# Side-chain changes in a minibinder against a response regulator

The target is a response regulator, with the sequence: MVAPDILYIEDNDDFINVVERAIVQIDNKTILKSIDDGNQALQTLNKLAESKTIPKLILLDLNLPGLSGLDILKRVKETQPLRYVPVVIFSTSDNPADVRTSLEFGANAYVTKPLGYLNLVKCLSSIHEFWLNTTSTYSA

The starting minibinder has the sequence: SEFEEMIERVREARERTEDEVARNIYELAERYFERLEARREDADDEERAEIDAAFERAARNARPFLERHERAERQ

Folding the sequences together gives this model.
């Protein structure tokens, strides 16, 4: 199993499509895997942990049907070798309680989804540049 | 410590920058490094090694970003 660079956990197909488009625009070599079901996300995380193939970033929406994004966050932070993978909450909510709870559960950051595609690209570009380093990090 | 040095550098960059994109990344980085440092204080040897590895990965990405943006702001 090959780990993606970004594992995006989001149930809304419109957001999935827009984020996939934005990541391709930012860097078409970045591998994004989107998962739209919380239970499938847990299965994927377990497989990545078992194979020791670690994504560089997990982008996680809190508003998932059924299994909450907070449950997924807890699982990531409890699971070797995943627990130090950066988790960025990417949510439509700016509710202070959601922000506080996410940070208490170990999220590395909380980012409110911006309005408009250009702002989305700017936001994802800053996240990508810092966490994914698009300059060659492979041994030359 | 390397954590304190990185946190201070990122904080100063966040406070100085007029670039909204850079400010967003500095805020994220500051919180991340602060969390690693705080968890490291109570960690056993195995967890400290994991935290140090996470720090090295993030710092390797952050240093070129900081250098590029700090230089641009001086010009």
């Amino acid at each position: 199993m090959v780990a993606p660079d970004i594992l995006y956990i989001e149930d809304n197909d419109d957001f999935i499509n827009v984020v996939e488009r934005a990541i391709v625009q930012i860097d078409n070599k970045t591998i994004l895997k989107s998962i739209d079901d919380g239970n499938q996300a847990l299965q994927t995380l377990n497989k990545l942990a078992e194979s020791k193939t670690i994504p560089k970033l997990i982008l996680l929406d809190l508003n998932l049907p059924g299994l909450s994004g907070l449950d997924i966050l807890k699982r990531v932070k409890e699971t070797q070798p995943l627990r130090y993978v950066p988790v960025v909450i990417f949510s439509t909510s700016d509710n202070p309680a959601d922000v506080r709870t996410s940070l208490e559960f170990g999220a590395n950051a909380y980012v409110t989804k911006p309005l408009g595609y250009l702002n989305l690209v700017k936001c994802l570009s800053s996240i990508h540049e810092f966490w994914l380093n698009t300059t060659s990090t492979y041994s030359a | 410590s390397e954590f304190e040095e990185m946190i201070e550098r990122v904080r100063e960059a966040r406070e100085r920058t007029e670039d909204e994109v850079a400010r967003n990344i500095y805020e994220l980085a500051e919180r991340y490094f602060e969390r690693l440092e705080a968890r490291r204080e109570d960690a056993d040897d195995e967890e400290r090694a994991e935290i140090d590895a996470a720090f090295e990965r993030a710092a390797r990405n952050a240093r070129p970003f900081l250098e590029r943006h700090e230089r641009a702001e001086r010009q």

All structures here are modeled, and every effect on binding is a prediction drawn from them, not a measurement.

## The middle of binder helix 2

The first step makes L28A+R35Q, and versus the starting design this variant is probably the stronger binder. Binder R35 rests against target G106, whereas Q35 hydrogen-bonds to the G106 backbone and to target N108. The smaller A28 keeps the leucine's contact with target A109. An amide plausibly suits this polar loop, although neither change is tested alone. The variant becomes the working design.

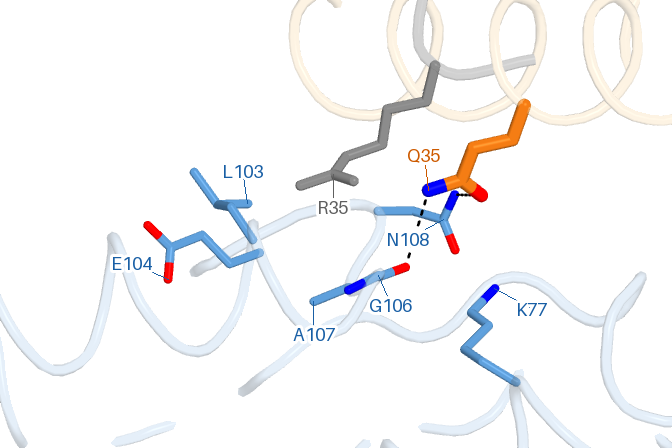
R35Q near target K77, G106 and N108, with the old side chain in gray, the new one in orange and target residues in blue. Each close-up shows one of several predicted models, with close polar atoms joined by dashes; the text counts only contacts that most of the models share.

Once Y32V is introduced, the binder is predicted to become far weaker. Binder Y32 hydrogen-bonds to the backbone of target Y84 and lies against target P86, N108 and W131. The variant cannot be placed reliably on the target, perhaps because valine has neither the reach nor the hydroxyl for this site. Tyrosine stays.

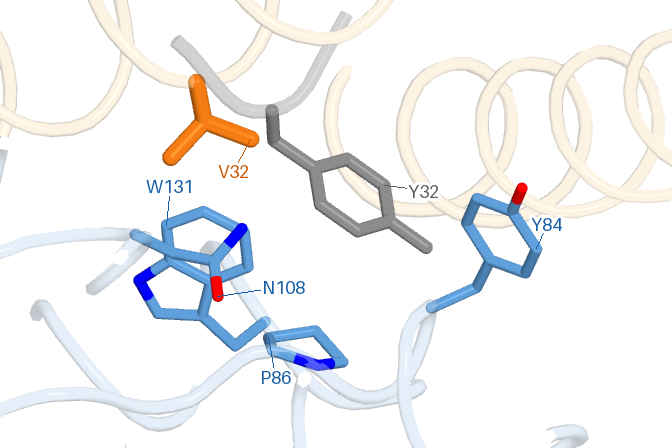
Y32V among target Y84, P86, N108 and W131.

With R31Y+Y32Q in place, the target is expected to be engaged worse than by the working design. The pair removes the Y32 ring and replaces an arginine that lies along target L103 and N108. No dependable arrangement emerges to show new contacts, and neither change is kept.

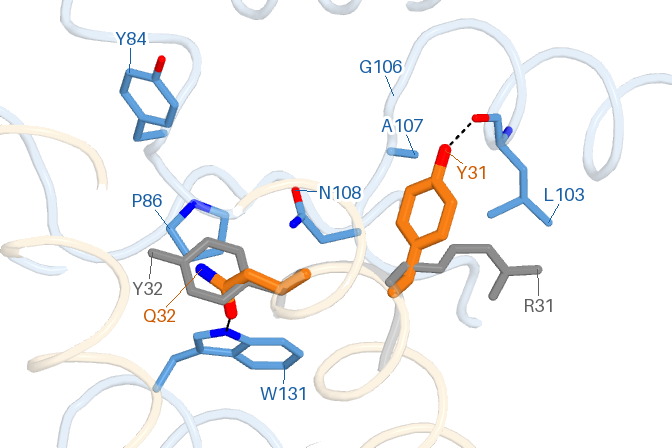
R31Y+Y32Q beside target Y84, L103, N108 and W131.

## The surface around target Y84 and W131

Introduced into helix 3, A58Y is a predicted improvement for binding. Binder A58 has no steady partner, but Y58 reaches target P86 and W131 and hydrogen-bonds to the backbone of target K56. The ring appears to fill unused space on the surface that binder Y32 also touches. Y58 is carried forward.

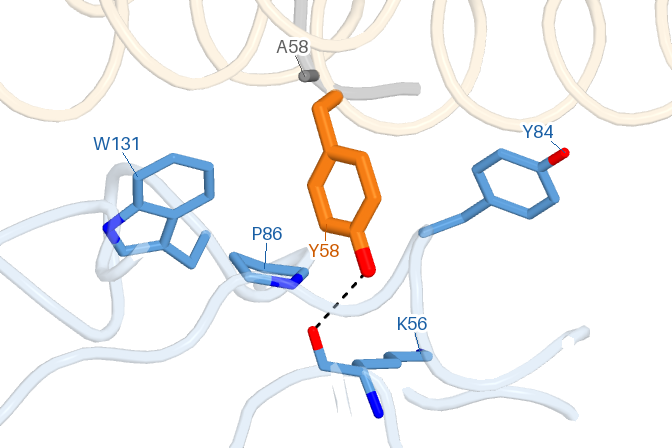
A58Y with target K56, Y84, P86 and W131.

Versus the working design, the F33H+E47Q+E50S+I51A variant is probably much the weaker binder. Beforehand, binder E47 hydrogen-bonds to target Q80 and Y84 and forms a salt bridge with target R83. Binder I51 leans on Y84, E50 grazes it, and F33 has no stable target contact. The variant has no reliable placement, possibly because it gives up charge pairing and nonpolar cover together, and it is dropped.

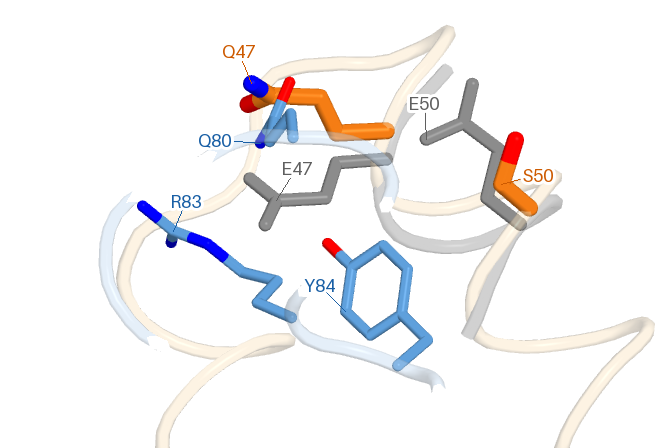
E47Q+E50S near target Q80, R83 and Y84, with the variant laid onto the earlier design's pose.

Once E27D+L36E+R39Y+N61E is introduced, predicted binding becomes far weaker. In the working design, binder N61 hydrogen-bonds to the backbone of target F130 and W131, and R39 lies against target R83, while binder L36 and E27 make little or no contact. Glutamate cannot donate hydrogen bonds as asparagine does, which may contribute, but the modeled complex is too uncertain to show it. The set is discarded.

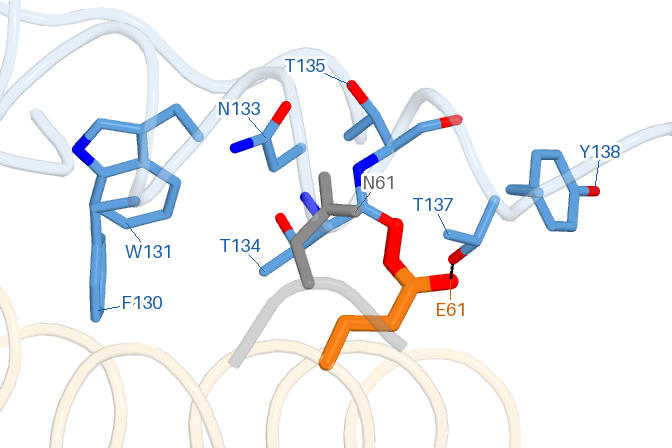
N61E beside target F130, W131 and N133.

With R39W in place on helix 2, the target is predicted to be engaged better than by the working design. Binder R39 holds a positive charge close to target R83, whereas W39 lies against both R83 and Y84. Relief of repulsion and a broad aromatic face probably outweigh the loss of binder E47's salt bridge to R83 and its contacts with Y84. W39 is retained.

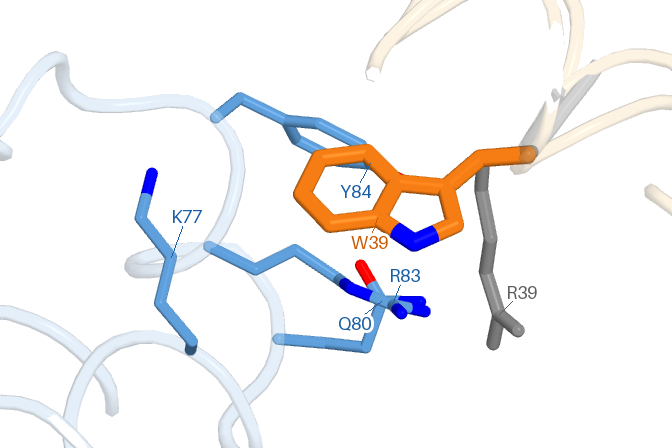
R39W with target K77, Q80, R83 and Y84.

Introduced into this binder, A29R+R31H+L36F+Y58S is a large predicted setback. Serine removes the Y58 ring that meets target P86 and W131, and arginine may crowd the spot where binder A29 meets target F130. Binder R31 and L36, near target L103 and Y84 respectively, change too. Without a trustworthy model of the complex the cause stays open, and the working design stands.

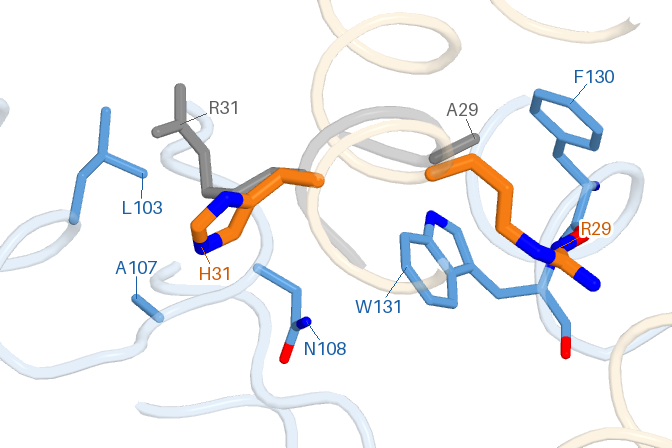
A29R+R31H near target L103, N108, F130 and W131.

Versus the working design, the Y58E+N61I+A62V+R68N variant is probably a far weaker binder. Binder E58 still touches target W131, and I61 and V62 touch target F130. However, the hydrogen bonds from positions 58 and 61 to the target backbone disappear, as does the salt bridge from binder R68 to target E129. Binder I25 and A28 also lose contacts. The remaining packing apparently cannot compensate, and nothing is kept.

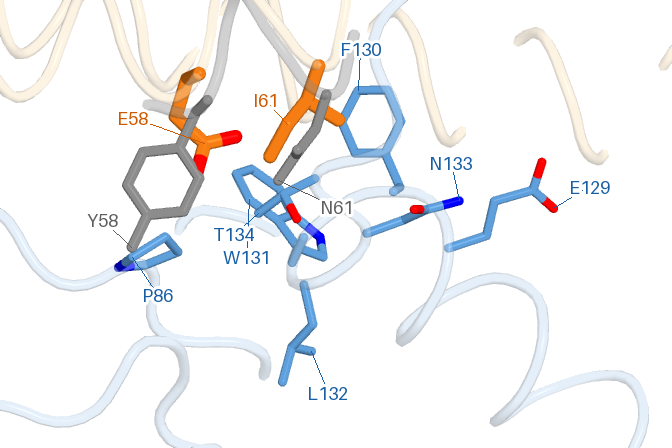
Y58E+N61I with target P86, F130, W131 and N133.

## The start and center of binder helix 2

Once V21W is introduced, the binder is predicted to become neither tighter nor weaker. Binder V21 only brushes target S126, while W21 reaches target P114 and C123. The contacts do not explain why this added surface brings no gain, and the working design keeps V21.

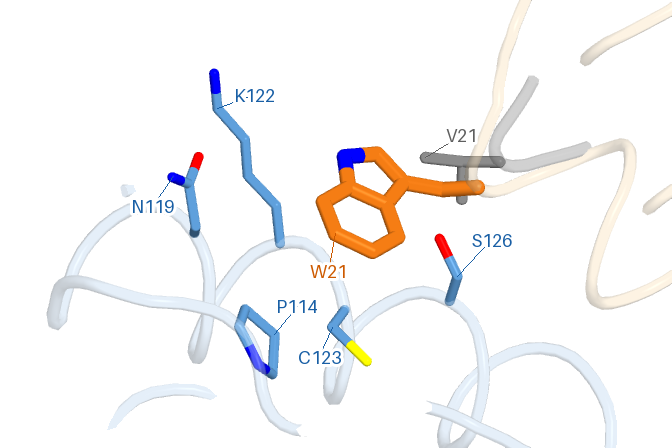
V21W near target P114, C123 and S126.

With Y32N in place, modeled engagement of the target is far worse than with the working design. Binder N32 hydrogen-bonds to target N108 but loses the ring's packing and its bond to the target Y84 backbone. Binder Y58 switches its hydrogen bond from target K56 to that backbone. A small polar group seems a poor substitute for the ring, so Y32 remains.

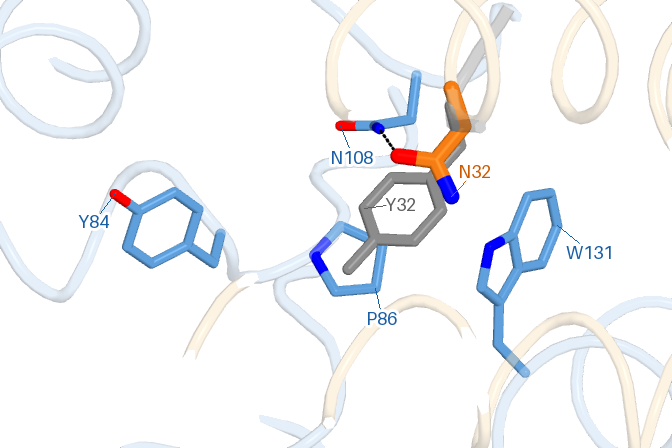
Y32N amid target Y84, P86, N108 and W131.

Introduced into this binder, Y32M+E50Y is an expected setback for binding. Of the tyrosine's partners, binder M32 retains only target W131, and binder Q35 loses its bond to target G106. On helix 3, Y50 contacts target Y84 just as E50 does. Thinner packing around position 32 is a plausible cause, though not an isolated one, and the pair is set aside.

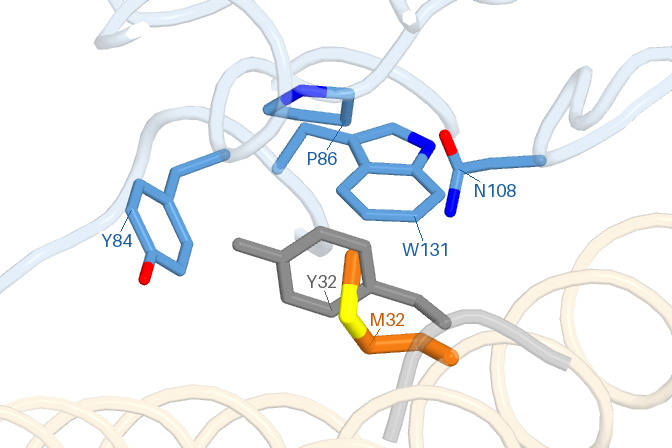
Y32M facing target Y84, P86, N108 and W131.

## The target F130 helix and the charged rim

Versus the working design, the P64K+F65Y variant is probably the stronger binder. Binder Y65 preserves the contacts with target E129 and F130, and K64 skims target N133, where proline has no steady contact. Binder E50 gains a salt bridge to target K52, and R68 settles against target E129. Removing a proline may regularize helix 3, but the two effects cannot be separated. Both changes are carried forward.

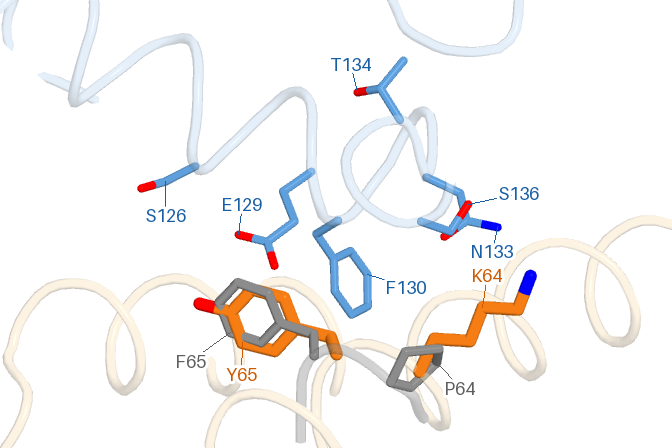
P64K+F65Y beside target E129, F130 and N133.

Once I25E+Y32M+E46I+E50M is introduced, the binder is expected to become far weaker. Binder E25 adds hydrogen bonds to target S126, I127 and W131, but puts a charge against target F130 where isoleucine sat. Binder M32 lacks the bond to the target Y84 backbone, and positions 46 and 50 lose their salt bridges to target K52. These losses and the cost of burying a carboxylate may all contribute. The variant is dropped.

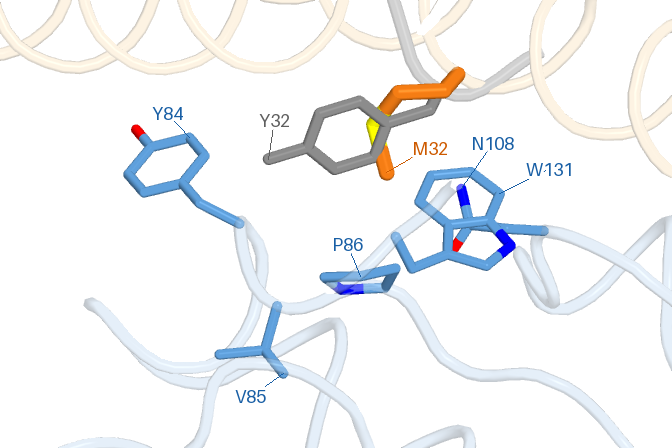
Y32M with target Y84, V85, P86, N108 and W131.

With E50D in place, the target is predicted to be engaged about as well as by the working design. The shorter acid still touches target Y84 but no longer pairs with target K52, which suggests that this salt bridge matters little. Binder E50 stays.

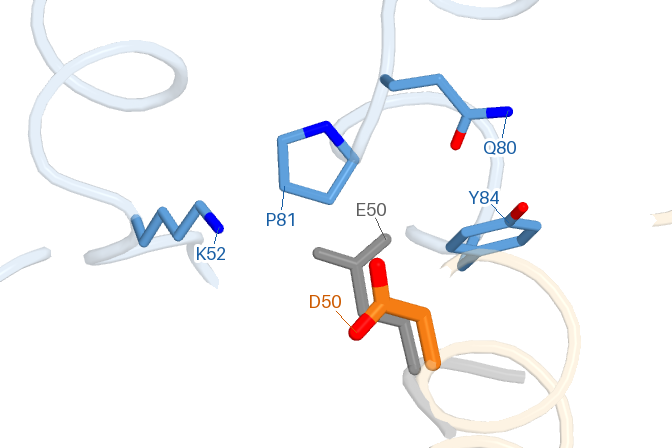
E50D near target K52, Q80 and Y84.

Introduced into this binder, R31W+L36V+W39D+Y58M is a large setback for computed binding. Binder D39 gains a salt bridge to target R83, and V36, like leucine, hardly meets target Y84. Binder M58 contacts target F130 and W131 but forfeits P86 and the K56 backbone bond. Binder W31 makes only glancing contact, and Q35 loses its bonds to target G106 and N108. The new charge pair seems unable to offset these losses, and the set is not adopted.

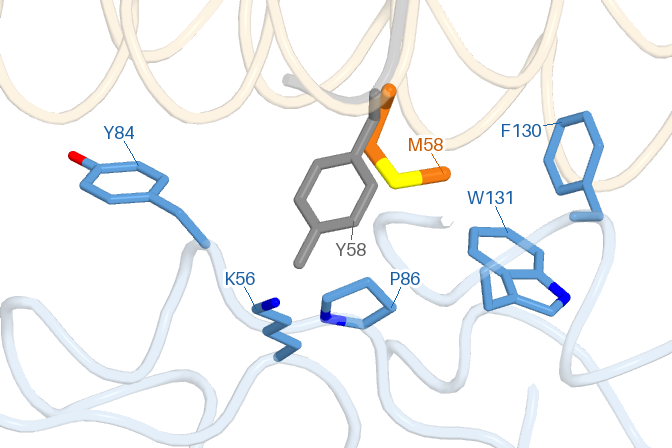
Y58M among target K56, P86, F130 and W131.

Versus the working design, the A62W variant is probably much weaker. Both residues touch target F130, but with tryptophan, binder A29 loses that contact and binder N61 loses its bonds to the target backbone. The bulky ring likely pushes the surfaces apart, so alanine is retained.

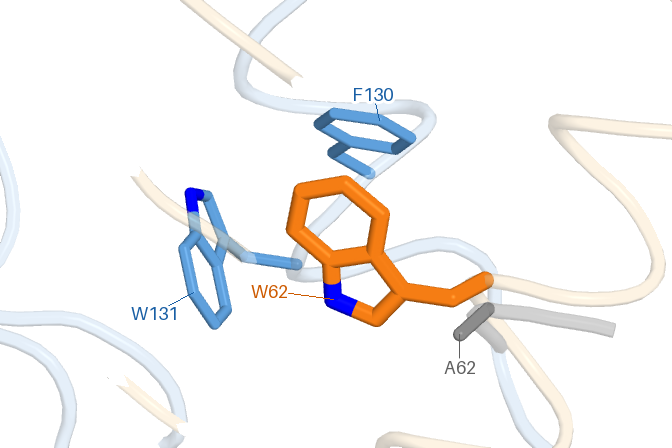
A62W next to target F130 and W131.

Once V21N+I25V+A29G+R57F is introduced, the binder is predicted to become tighter. Binder F57 rests against target K56, replacing an arginine of like charge. Binder V25 adds target I127 to its contacts with S126 and F130, while N21 and G29 touch the target only lightly. Binder Y26 now reaches F130, although the E50 salt bridge and the N61 bond to F130 are lost. Charge relief and a closer fit of helix 2 may both help, but no change is isolated. All are kept.

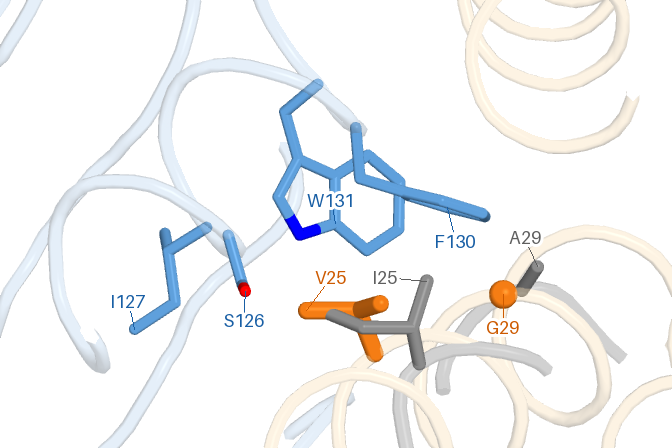
I25V+A29G beside target S126, I127, F130 and W131.

## The interface as a whole

The resulting design is the best overall and is predicted to bind far better than the start. It carries V21N+I25V+L28A+A29G+R35Q+R39W+R57F+A58Y+P64K+F65Y.

Its sequence is: SEFEEMIERVREARERTEDENARNVYEAGERYFEQLEAWREDADDEERAEIDAAFEFYARNARKYLERHERAERQ

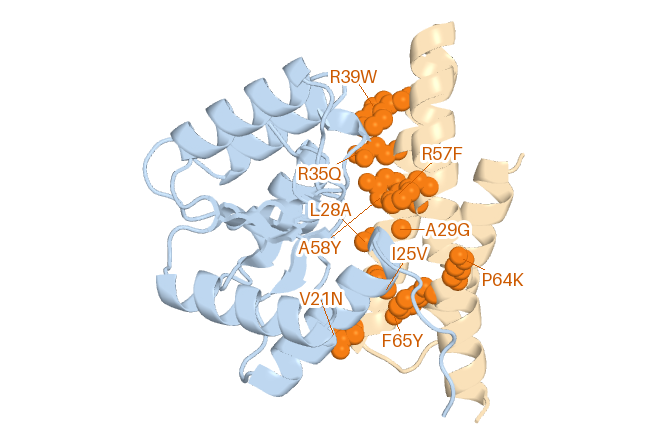
The whole final complex, with the target in pale blue, the binder in pale orange and side chains that differ from the start as orange spheres.

The predictions favor an aromatic center, with tyrosines at binder positions 32 and 58 covering target P86 and W131 while hydrogen-bonding to the target backbone. They also favor tryptophan at position 39, against target R83 and Y84. With less direct support, they favor amides at binder positions 35 and 61 for backbone hydrogen bonds, and aromatic rings at 57 and 65. Around target F130, the best design has a modest nonpolar residue at binder position 25 and very small ones at 29 and 62, with binder R68 pairing with target E129.

The models disfavor replacing binder Y32 with a smaller or nonaromatic residue, adding a bulky ring at position 62, and placing positive charge beside target R83 or, more tentatively, K56. Extra surface at binder position 21 and the salt bridge from position 50 appear to count for little, and new polar contacts do not rescue predicted binding in the variants that give up a central tyrosine.